Interviewer: A phenylalanine sits on a helix beside the loops of our target, the bromodomain of the Drosophila melanogaster Bromodomain-containing protein homolog.

The target sequence is: LQLNPLEAALNKLLDALEARDSMQIFREPVDTSEVPDYTDIVKQPMDLGTMRAKLKECQYNSLEQLEADFDLMIQNCLAYNNKDTVFYRAGIRMRDQAAPLFVQV

The starting nanobody is: QLQLVESGGGLVQAGGSLRLSCTASGSAVYMGWFRQGPGKEREFVASIWVSSGSIYYADSVKGRFTISRDNAKNTLYLQMNSLKSEDTAVYYCAALRYRYPEPDADHWGKGTRVTVSS

Predicted starting complex, target first:
Amino acid sequence: LQLNPLEAALNKLLDALEARDSMQIFREPVDTSEVPDYTDIVKQPMDLGTMRAKLKECQYNSLEQLEADFDLMIQNCLAYNNKDTVFYRAGIRMRDQAAPLFVQV
Amino acid sequence: QLQLVESGGGLVQAGGSLRLSCTASGSAVYMGWFRQGPGKEREFVASIWVSSGSIYYADSVKGRFTISRDNAKNTLYLQMNSLKSEDTAVYYCAALRYRYPEPDADHWGKGTRVTVSS
């Protein structure tokens, strides 16, 4: 089976994004049973695993839609976590390291 | 305040094994092992997500190290087999929460030294 050009490009981009998650903290959805106030603050959860699933289900029709989900993931991280936390700084680092990937695509 | 206590480090000959332990004083959503060798930056070794049980390894240790967790004891383990001299480092336990108001230093243990002699 062949992937169309967009699907192939998005798979490659997502692989690159996963490589920038050096601490492996964006790979899965936040578990609301362990973080019960999470959805009080974050109304649309997002993570790299969910993005990969959406790509496999052909839910992305453009690069901009995948980028929007990535931005949502980062904004959720920065909104929920305090600035002095490892998770907040990981979100900043992830955003900064990923920015060139979207300019080149 | 989350406290992390590592143990199990020591001197071992190449090819040998060690088991590191890290006991956390409370709950976390992510626990992991990092290490810092002489003159090197701290690097990721292995991690586990508490709820899902998903496990990740650095390529350099895959197949040799096994991470595990005893949820009842809030204890993280790292079984290190087939040790090499390049595994010599201070090993740090990390346990992360999403709303952790403390400085980064409170997310790490003090470390346990592993020395692998040839």
């Amino acid at each position: 089976l062949q992937l169309n050009p967009l699907e192939a490009a998005l798979n490659k981009l997502l692989d690159a994004l996963e490589a920038r998650d050096s601490m492996q903290i964006f790979r899965e959805p936040v578990d609301t049973s362990e973080v019960p106030d999470y959805t009080d603050i974050v109304k649309q959860p997002m993570d790299l695993g969910t993005m990969r699933a959406k790509l496999k289900e052909c839910q992305y029709n453009s690069l901009e839609q995948l980028e929007a989900d990535f931005d949502l993931m980062i904004q959720n991280c920065l909104a929920y976590n305090n600035k002095d936390t490892v998770f907040y700084r990981a979100g900043i680092r992830m955003r900064d390291q990923a920015a060139p990937l979207f300019v080149q695509v | 305040q989350l406290q992390l206590v590592e143990s199990g480090g020591g001197l071992v000959q190449a090819g040998g094994s060690l088991r590191l332990s890290c006991t956390a004083s409370g709950s976390a959503v992510y626990m992991g092992w990092f290490r810092q060798g002489p003159g090197k930056e701290r690097e990721f070794v292995a991690s586990i997500w508490v709820s899902s049980g998903s496990i990740y390894y650095a390529d350099s240790v895959k197949g040799r190290f096994t991470i595990s967790r005893d949820n009842a004891k809030n204890t993280l383990y790292l079984q290190m087999n087939s040790l090499k001299s390049e595994d010599t480092a201070v090993y740090y336990c990390a346990a992360l929460r999403y709303r952790y108001p403390e400085p980064d230093a409170d997310h790490w243990g003090k470390g346990t030294r592993v020395t692998v002699s040839s």

How should we read the results?

Designer: Every structure and effect on binding is a model's prediction, with no assay behind it. Changes are always in the nanobody, and numbering runs sequentially along each chain, without an antibody scheme.

Interviewer: What do V29Y, S51G and R99G do?

Designer: The starting design has no reliable placement, so the old contacts are unknown. Computed binding goes up, and this candidate becomes the running best. Y29 lies against target D31 and E34 and hydrogen-bonds to the D31 backbone. G51 grazes the same pair, and G99 grazes target Y80. The tyrosine may provide an anchor, though its effect is not isolated.

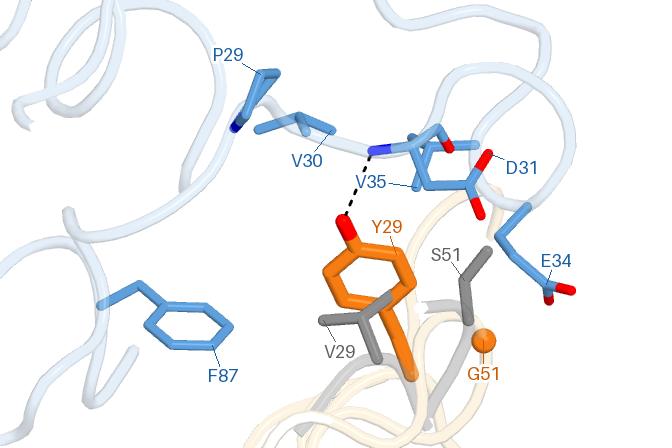
V29Y and S51G near target D31, E34 and V35, with old side chains gray, new ones orange and target residues blue. Each close-up shows one of several predicted models, with close polar atoms joined by dashes; the discussion ignores those that don't recur across predictions.

Interviewer: What about R97T with A105S?

Designer: Neither old residue keeps a steady hold on the target, yet predicted affinity is far lower, and the nanobody has no dependable pose. The contacts don't explain this loss.

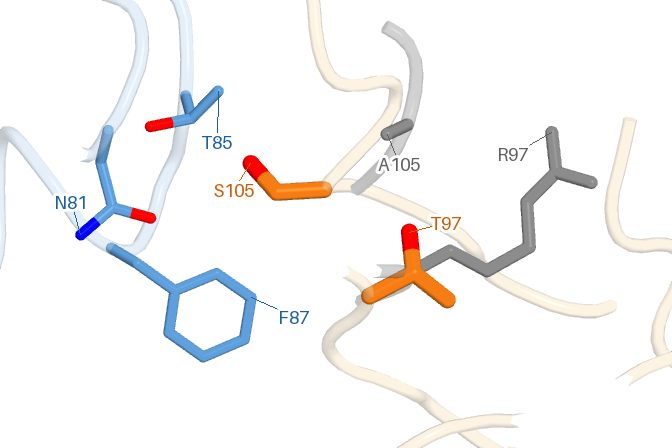
R97T and A105S with target N81, T85 and F87.

Interviewer: And Y100G paired with A105S?

Designer: Y100 and A105 both lack lasting target contacts. The candidate ranks lower than the running best, and its placement is uncertain. A105S is common to this loss and the previous one, but never appears alone, so the cause stays open.

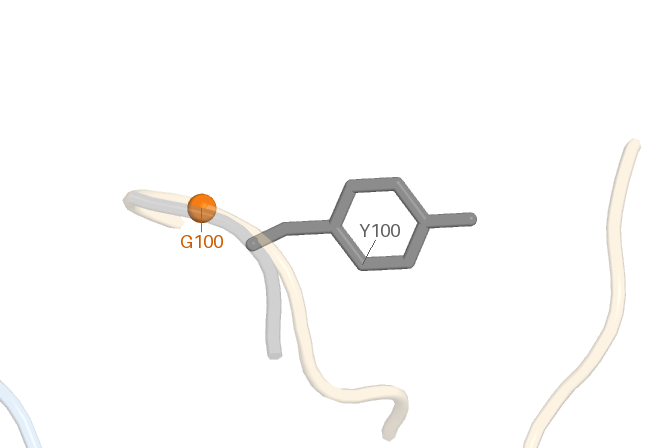
Y100G, with no target residue near enough to draw.

Interviewer: How do S54T, Y98F and D106Y fare?

Designer: S54 hydrogen-bonds to target E28, Y98 nestles among target V35, Y80, N81 and F87, and D106 has no regular partner. Computed binding goes down sharply, leaving no clear pose. Losing the Y98 hydroxyl or adding a branch at 54 could each disturb the fit.

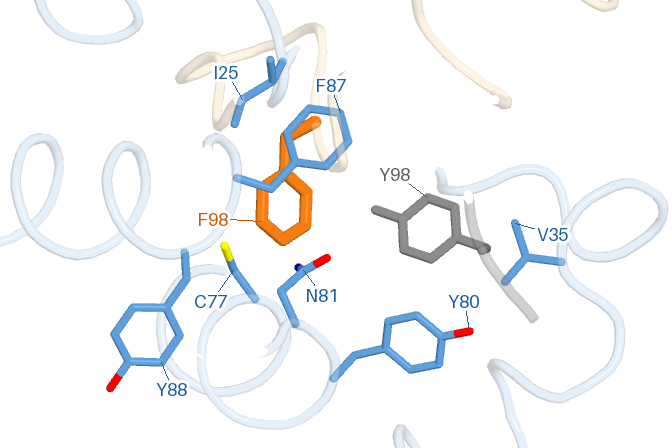
Y98F among target V35, Y80, N81 and F87.

Interviewer: What happens with G99L and P103K?

Designer: G99 just brushes target Y80, as P103 does target D84. This candidate ranks far lower and finds no settled position. Glycine permits unusual backbone angles while proline restricts them, so replacing both may reshape the nanobody's long binding loop.

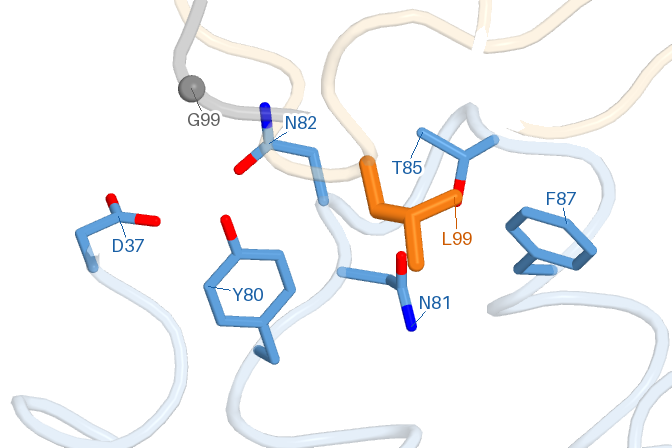
G99L near target Y80, N81 and N82.

Interviewer: Suppose the changes are S52Y, G99F and D106Y?

Designer: S52 hydrogen-bonds to target E28, G99 skims target Y80, and D106 holds nothing steadily. Predicted affinity is much lower, with no trustworthy pose. A bulky ring at 52 probably cannot put its hydroxyl where serine does, although the other new rings may also interfere.

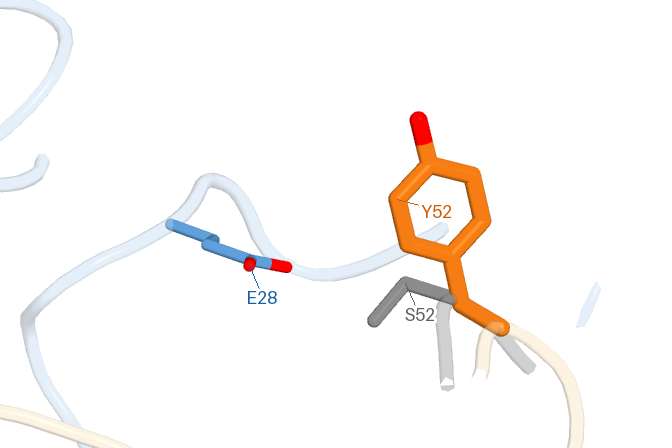
S52Y beside target E28.

Interviewer: What comes of L96N and G99S?

Designer: L96 rests on target F87, the helix phenylalanine, while G99 lightly meets target Y80. Computed binding goes down steeply, and the placement becomes unreliable. Asparagine is close to leucine in size but polar, so it plausibly makes a poorer cover for that ring.

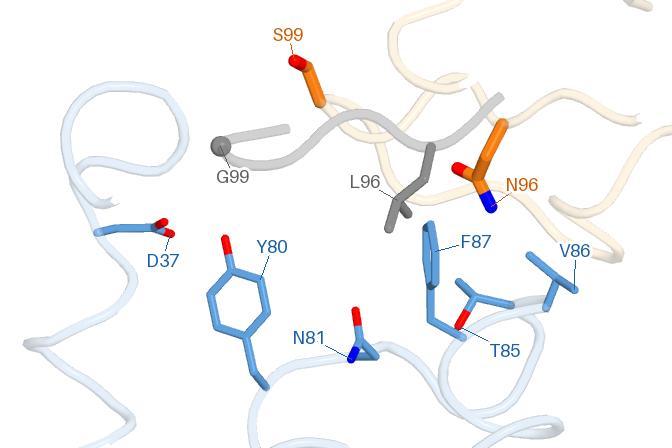
L96N and G99S with target Y80, V86 and F87.

Interviewer: And G99I with D106L?

Designer: G99 has only its faint contact with target Y80, and D106 has no consistent one. The candidate ranks much lower, without a convincing pose. Every replacement of G99 so far accompanies a loss, suggesting a need for flexibility or space, though other changes always come along.

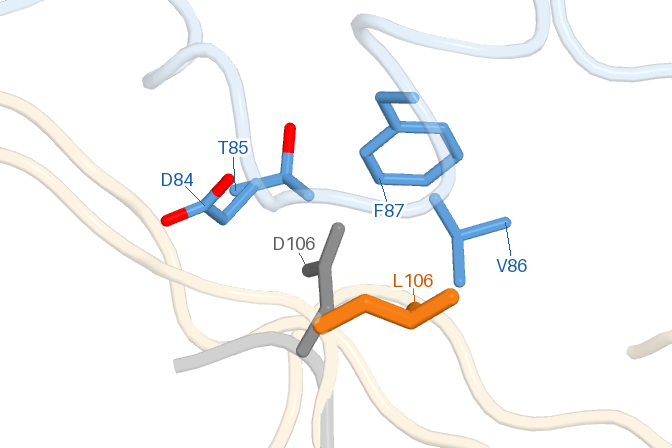
D106L near target D84, T85 and V86.

Interviewer: Where do Y29S and W49F lead?

Designer: Y29 contacts target D31 and E34, bonding to the D31 backbone, and W49 leans on target I25. Predicted affinity is lower, and no firm pose emerges. Serine is probably too short to reproduce the tyrosine's reach, while the part played by W49F is unclear.

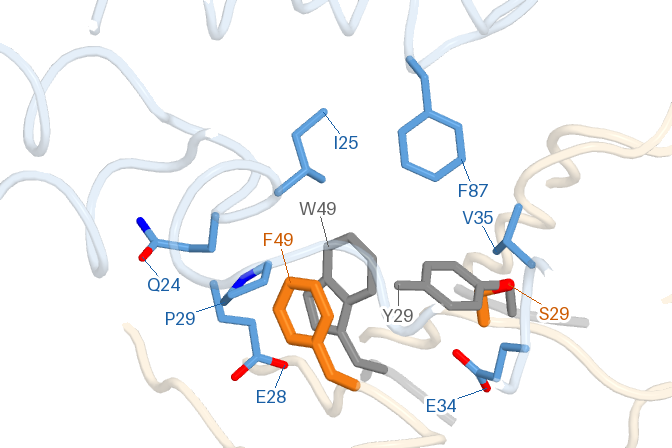
Y29S and W49F with target I25, E28 and E34.

Interviewer: What about S52R together with L96N?

Designer: S52 supplies a hydrogen bond to target E28, and L96 covers target F87. Computed binding goes down a long way, with the pose unresolved. Arginine complements glutamate in charge but may be too long here, or L96N may account for the loss.

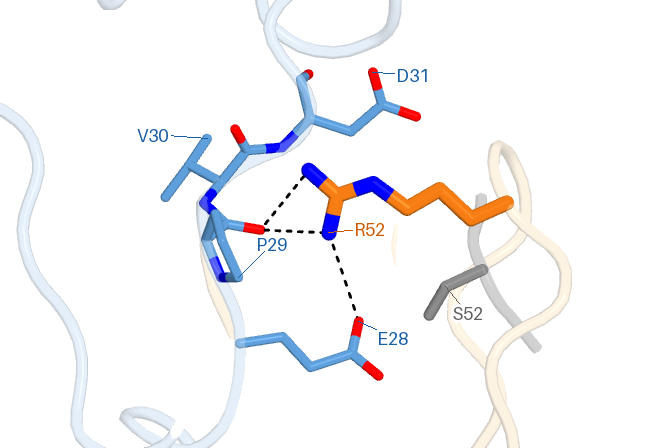
S52R near target E28, P29 and D31.

Interviewer: How does S54G with Y56K compare?

Designer: S54 bonds to target E28, and Y56 lies along target Q24 and R27. It ranks far lower than the running best and cannot be placed reliably. Glycine removes the bonding hydroxyl, and lysine brings positive charge toward that arginine, so either could hurt.

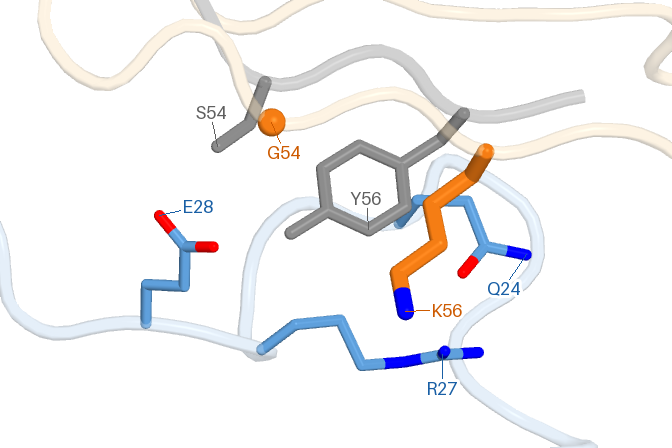
S54G and Y56K with target Q24, R27 and E28.

Interviewer: What do W49N and G51S do?

Designer: W49 sits against target I25, while G51 only grazes target D31 and E34. Computed binding goes up sharply, and both changes enter the running best. N49 touches and hydrogen-bonds to target E28, and S51 bonds to D31 while contacting E34. Elsewhere, the backbone of nanobody Y57 gains a bond to target Q24, and nanobody Y30 loses one to the target M23 backbone. Small hydrogen-bond donors seem to suit this acidic loop, though the changes share the credit.

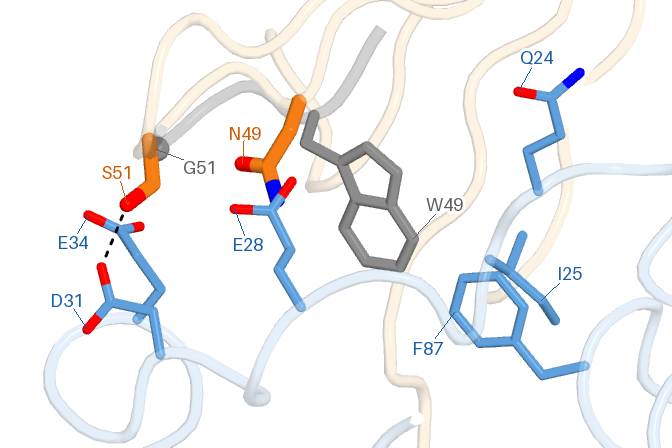
W49N and G51S with target I25, E28, D31 and E34.

Interviewer: From there, what about Y29H and Y98N?

Designer: Y29 spans target D31, E34 and V35, bonding to the D31 backbone, and Y98 fits among target V30, V35, Y80, N81 and F87. Predicted affinity is far lower, with no assured pose. The smaller replacements probably cannot cover the same surface.

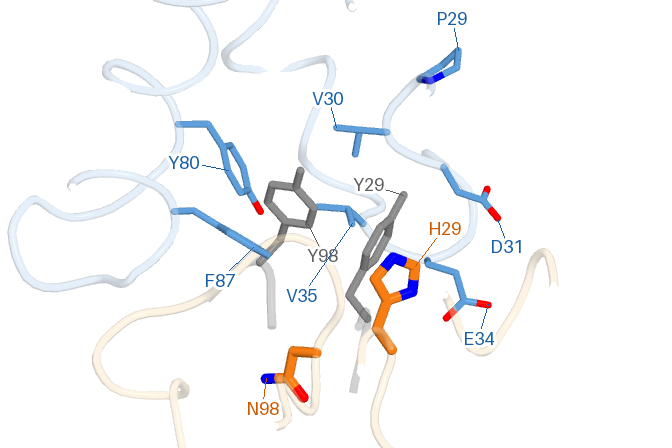
Y29H and Y98N with target D31, V35, Y80 and F87.

Interviewer: And Y100G combined with E102D?

Designer: Y100 hardly reaches target N82, and E102 rests against target D84. The candidate ranks higher and becomes the running best. The G100 backbone now hydrogen-bonds to target Y80 and the N82 backbone, while D102 brushes target N82 and T85. The backbones of nanobody Y98 and P101 gain bonds to Y80 and N82 respectively, and nanobody P103 settles on N82, though Y98 leaves target N81. Glycine may let the loop approach more closely. Since Y100G loses earlier alongside A105S, any benefit appears to depend on context.

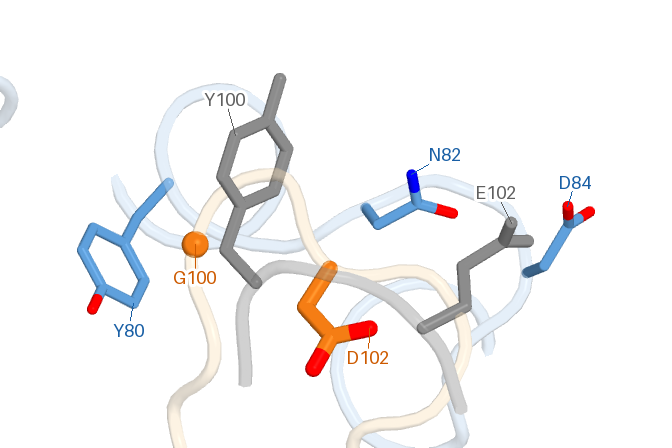
Y100G and E102D with target Y80, N82 and D84.

Interviewer: What follows from Y29K, Y98W and G99V?

Designer: Y29 holds the target loop around D31, Y98 meets target V30, V35, Y80 and F87, and G99 skims Y80. Computed binding goes down heavily. The nanobody adopts a different pose, where K29 forms a salt bridge with target E67 and bonds to the target F102 backbone. W98 meets target I74, Q75 and R95, and V99 contacts target D71 and Q75. These side chains may no longer fit the earlier site.

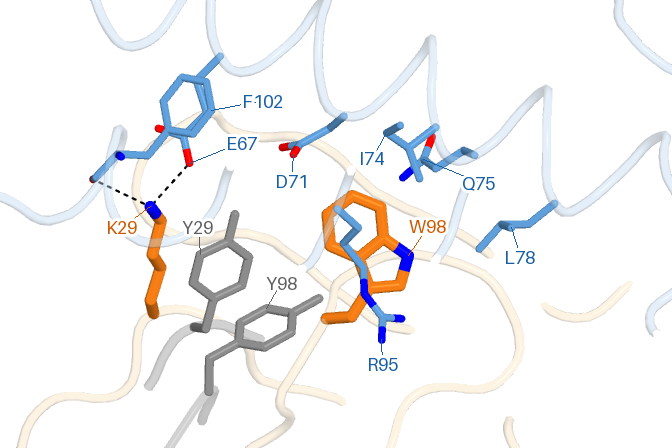
Y29K and Y98W with target E67, I74, Q75, R95 and F102.

Interviewer: How about D102N and A105L?

Designer: D102 lightly touches target N82 and T85, and A105 just reaches T85. Predicted affinity is much lower. L105 gains contact with target D84, but N102 has no stable partner, the nanobody Y98 backbone loses its bond to target Y80, and nanobody P103 leaves N82. The new contact seems to come at the expense of the loop's seating.

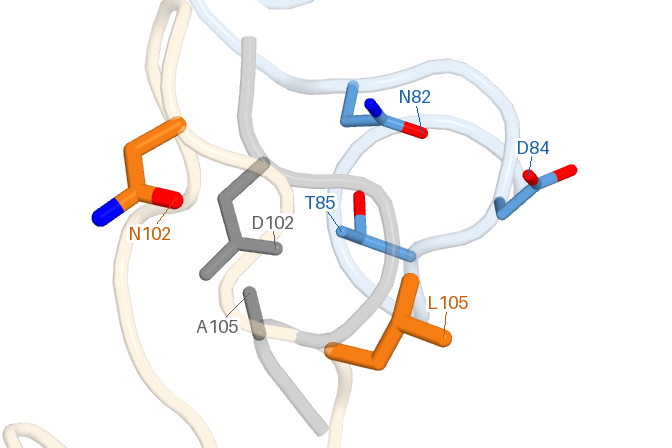
D102N and A105L with target N82, D84 and T85.

Interviewer: What is the effect of S51R and D102E?

Designer: S51 hydrogen-bonds to target D31, and D102 grazes target N82 and T85. This candidate ranks far lower. R51 makes a salt bridge with target E34 and E102 keeps the faint contacts, but the backbones of nanobody Y98 and G100 lose their bonds to target Y80. The charge pair apparently cannot make up for the lost hydrogen bonds.

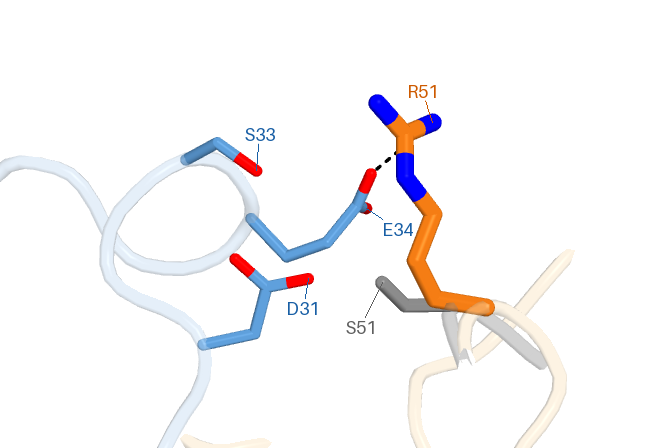
S51R beside target D31, S33 and E34.

Interviewer: And S51R with D106S?

Designer: S51 bonds to target D31, while D106 now lies against target T85 and V86 and bonds to the V86 backbone. Computed binding goes down greatly, and the pose is uncertain. The changes may loosen separate parts of the interface at once.

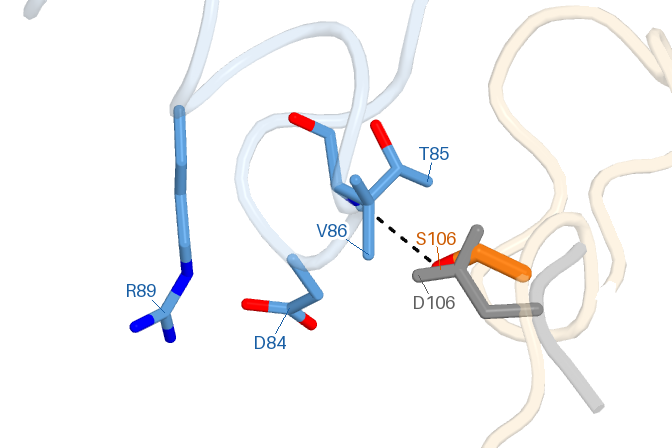
D106S near target T85, V86 and R89.

Interviewer: What do R97W, P103Q and A105H give?

Designer: R97 brushes target F87, P103 rests on target N82, and A105 skims target T85. Predicted affinity is far lower. W97 contacts target V30, V35, Y80 and F87 and bonds to N81, while Q103 has no steady partner and H105 grazes target D84. Nanobody Y98 loses V35 and its backbone bond to Y80, and nanobody G100 loses its bond to N82. Tryptophan may be competing for space that Y98 already fills.

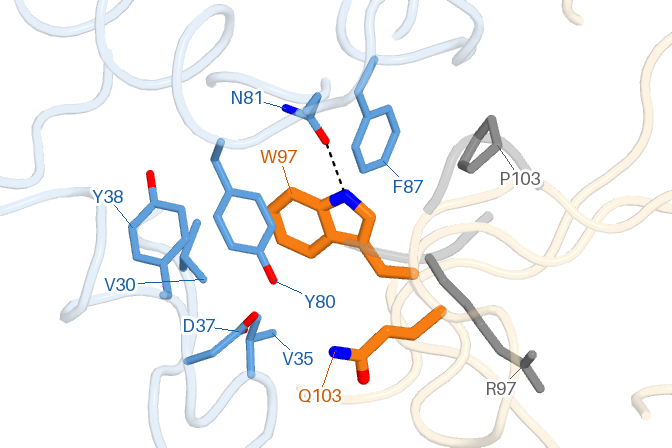
R97W and P103Q with target V30, V35, Y80, N81 and F87.

Interviewer: Which design is best overall?

Designer: The one carrying V29Y, W49N, R99G, Y100G and E102D, with position 51 back at its original serine. It ranks far higher than the start, and its interface is predicted with confidence.

Its sequence is: QLQLVESGGGLVQAGGSLRLSCTASGSAYYMGWFRQGPGKEREFVASINVSSGSIYYADSVKGRFTISRDNAKNTLYLQMNSLKSEDTAVYYCAALRYGGPDPDADHWGKGTRVTVSS

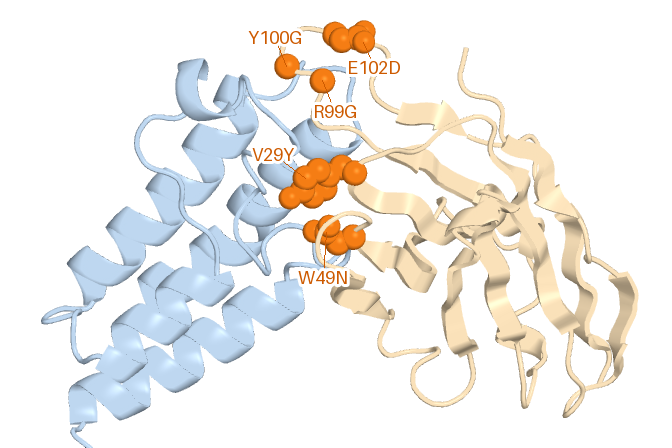
The whole final complex, with the target pale blue, the nanobody pale orange and side chains that differ from the start as orange spheres.

Interviewer: So what does this target want from a binder?

Designer: The predictions favor tyrosine at nanobody position 98, among target V30, V35, Y80 and F87, and at 29, against the target loop around D31. Nanobody Y30, L96 and W108 add nonpolar cover across target I25, V86 and F87, while nanobody F34 and F44 meet target M23.

The target's acidic loop appears to prefer neutral hydrogen-bond donors, mostly short ones: nanobody N49, S52, S54 and Y56 for target E28, and nanobody S51 for target D31. In the nanobody's long loop, the favored arrangement has glycines at 99 and 100 and proline at 103, with the loop's backbone bonding to target Y80 and N82, and aspartate at 106 bonding to the target V86 backbone.

Because the changes come in groups, advice on single positions is an inference. With that caution, the predictions favor avoiding arginine at 51 or 52, small polar replacements at 29, 96 or 98, a side chain at 99, and added bulk at 97 or 105 that gains a contact while costing the loop its backbone hydrogen bonds.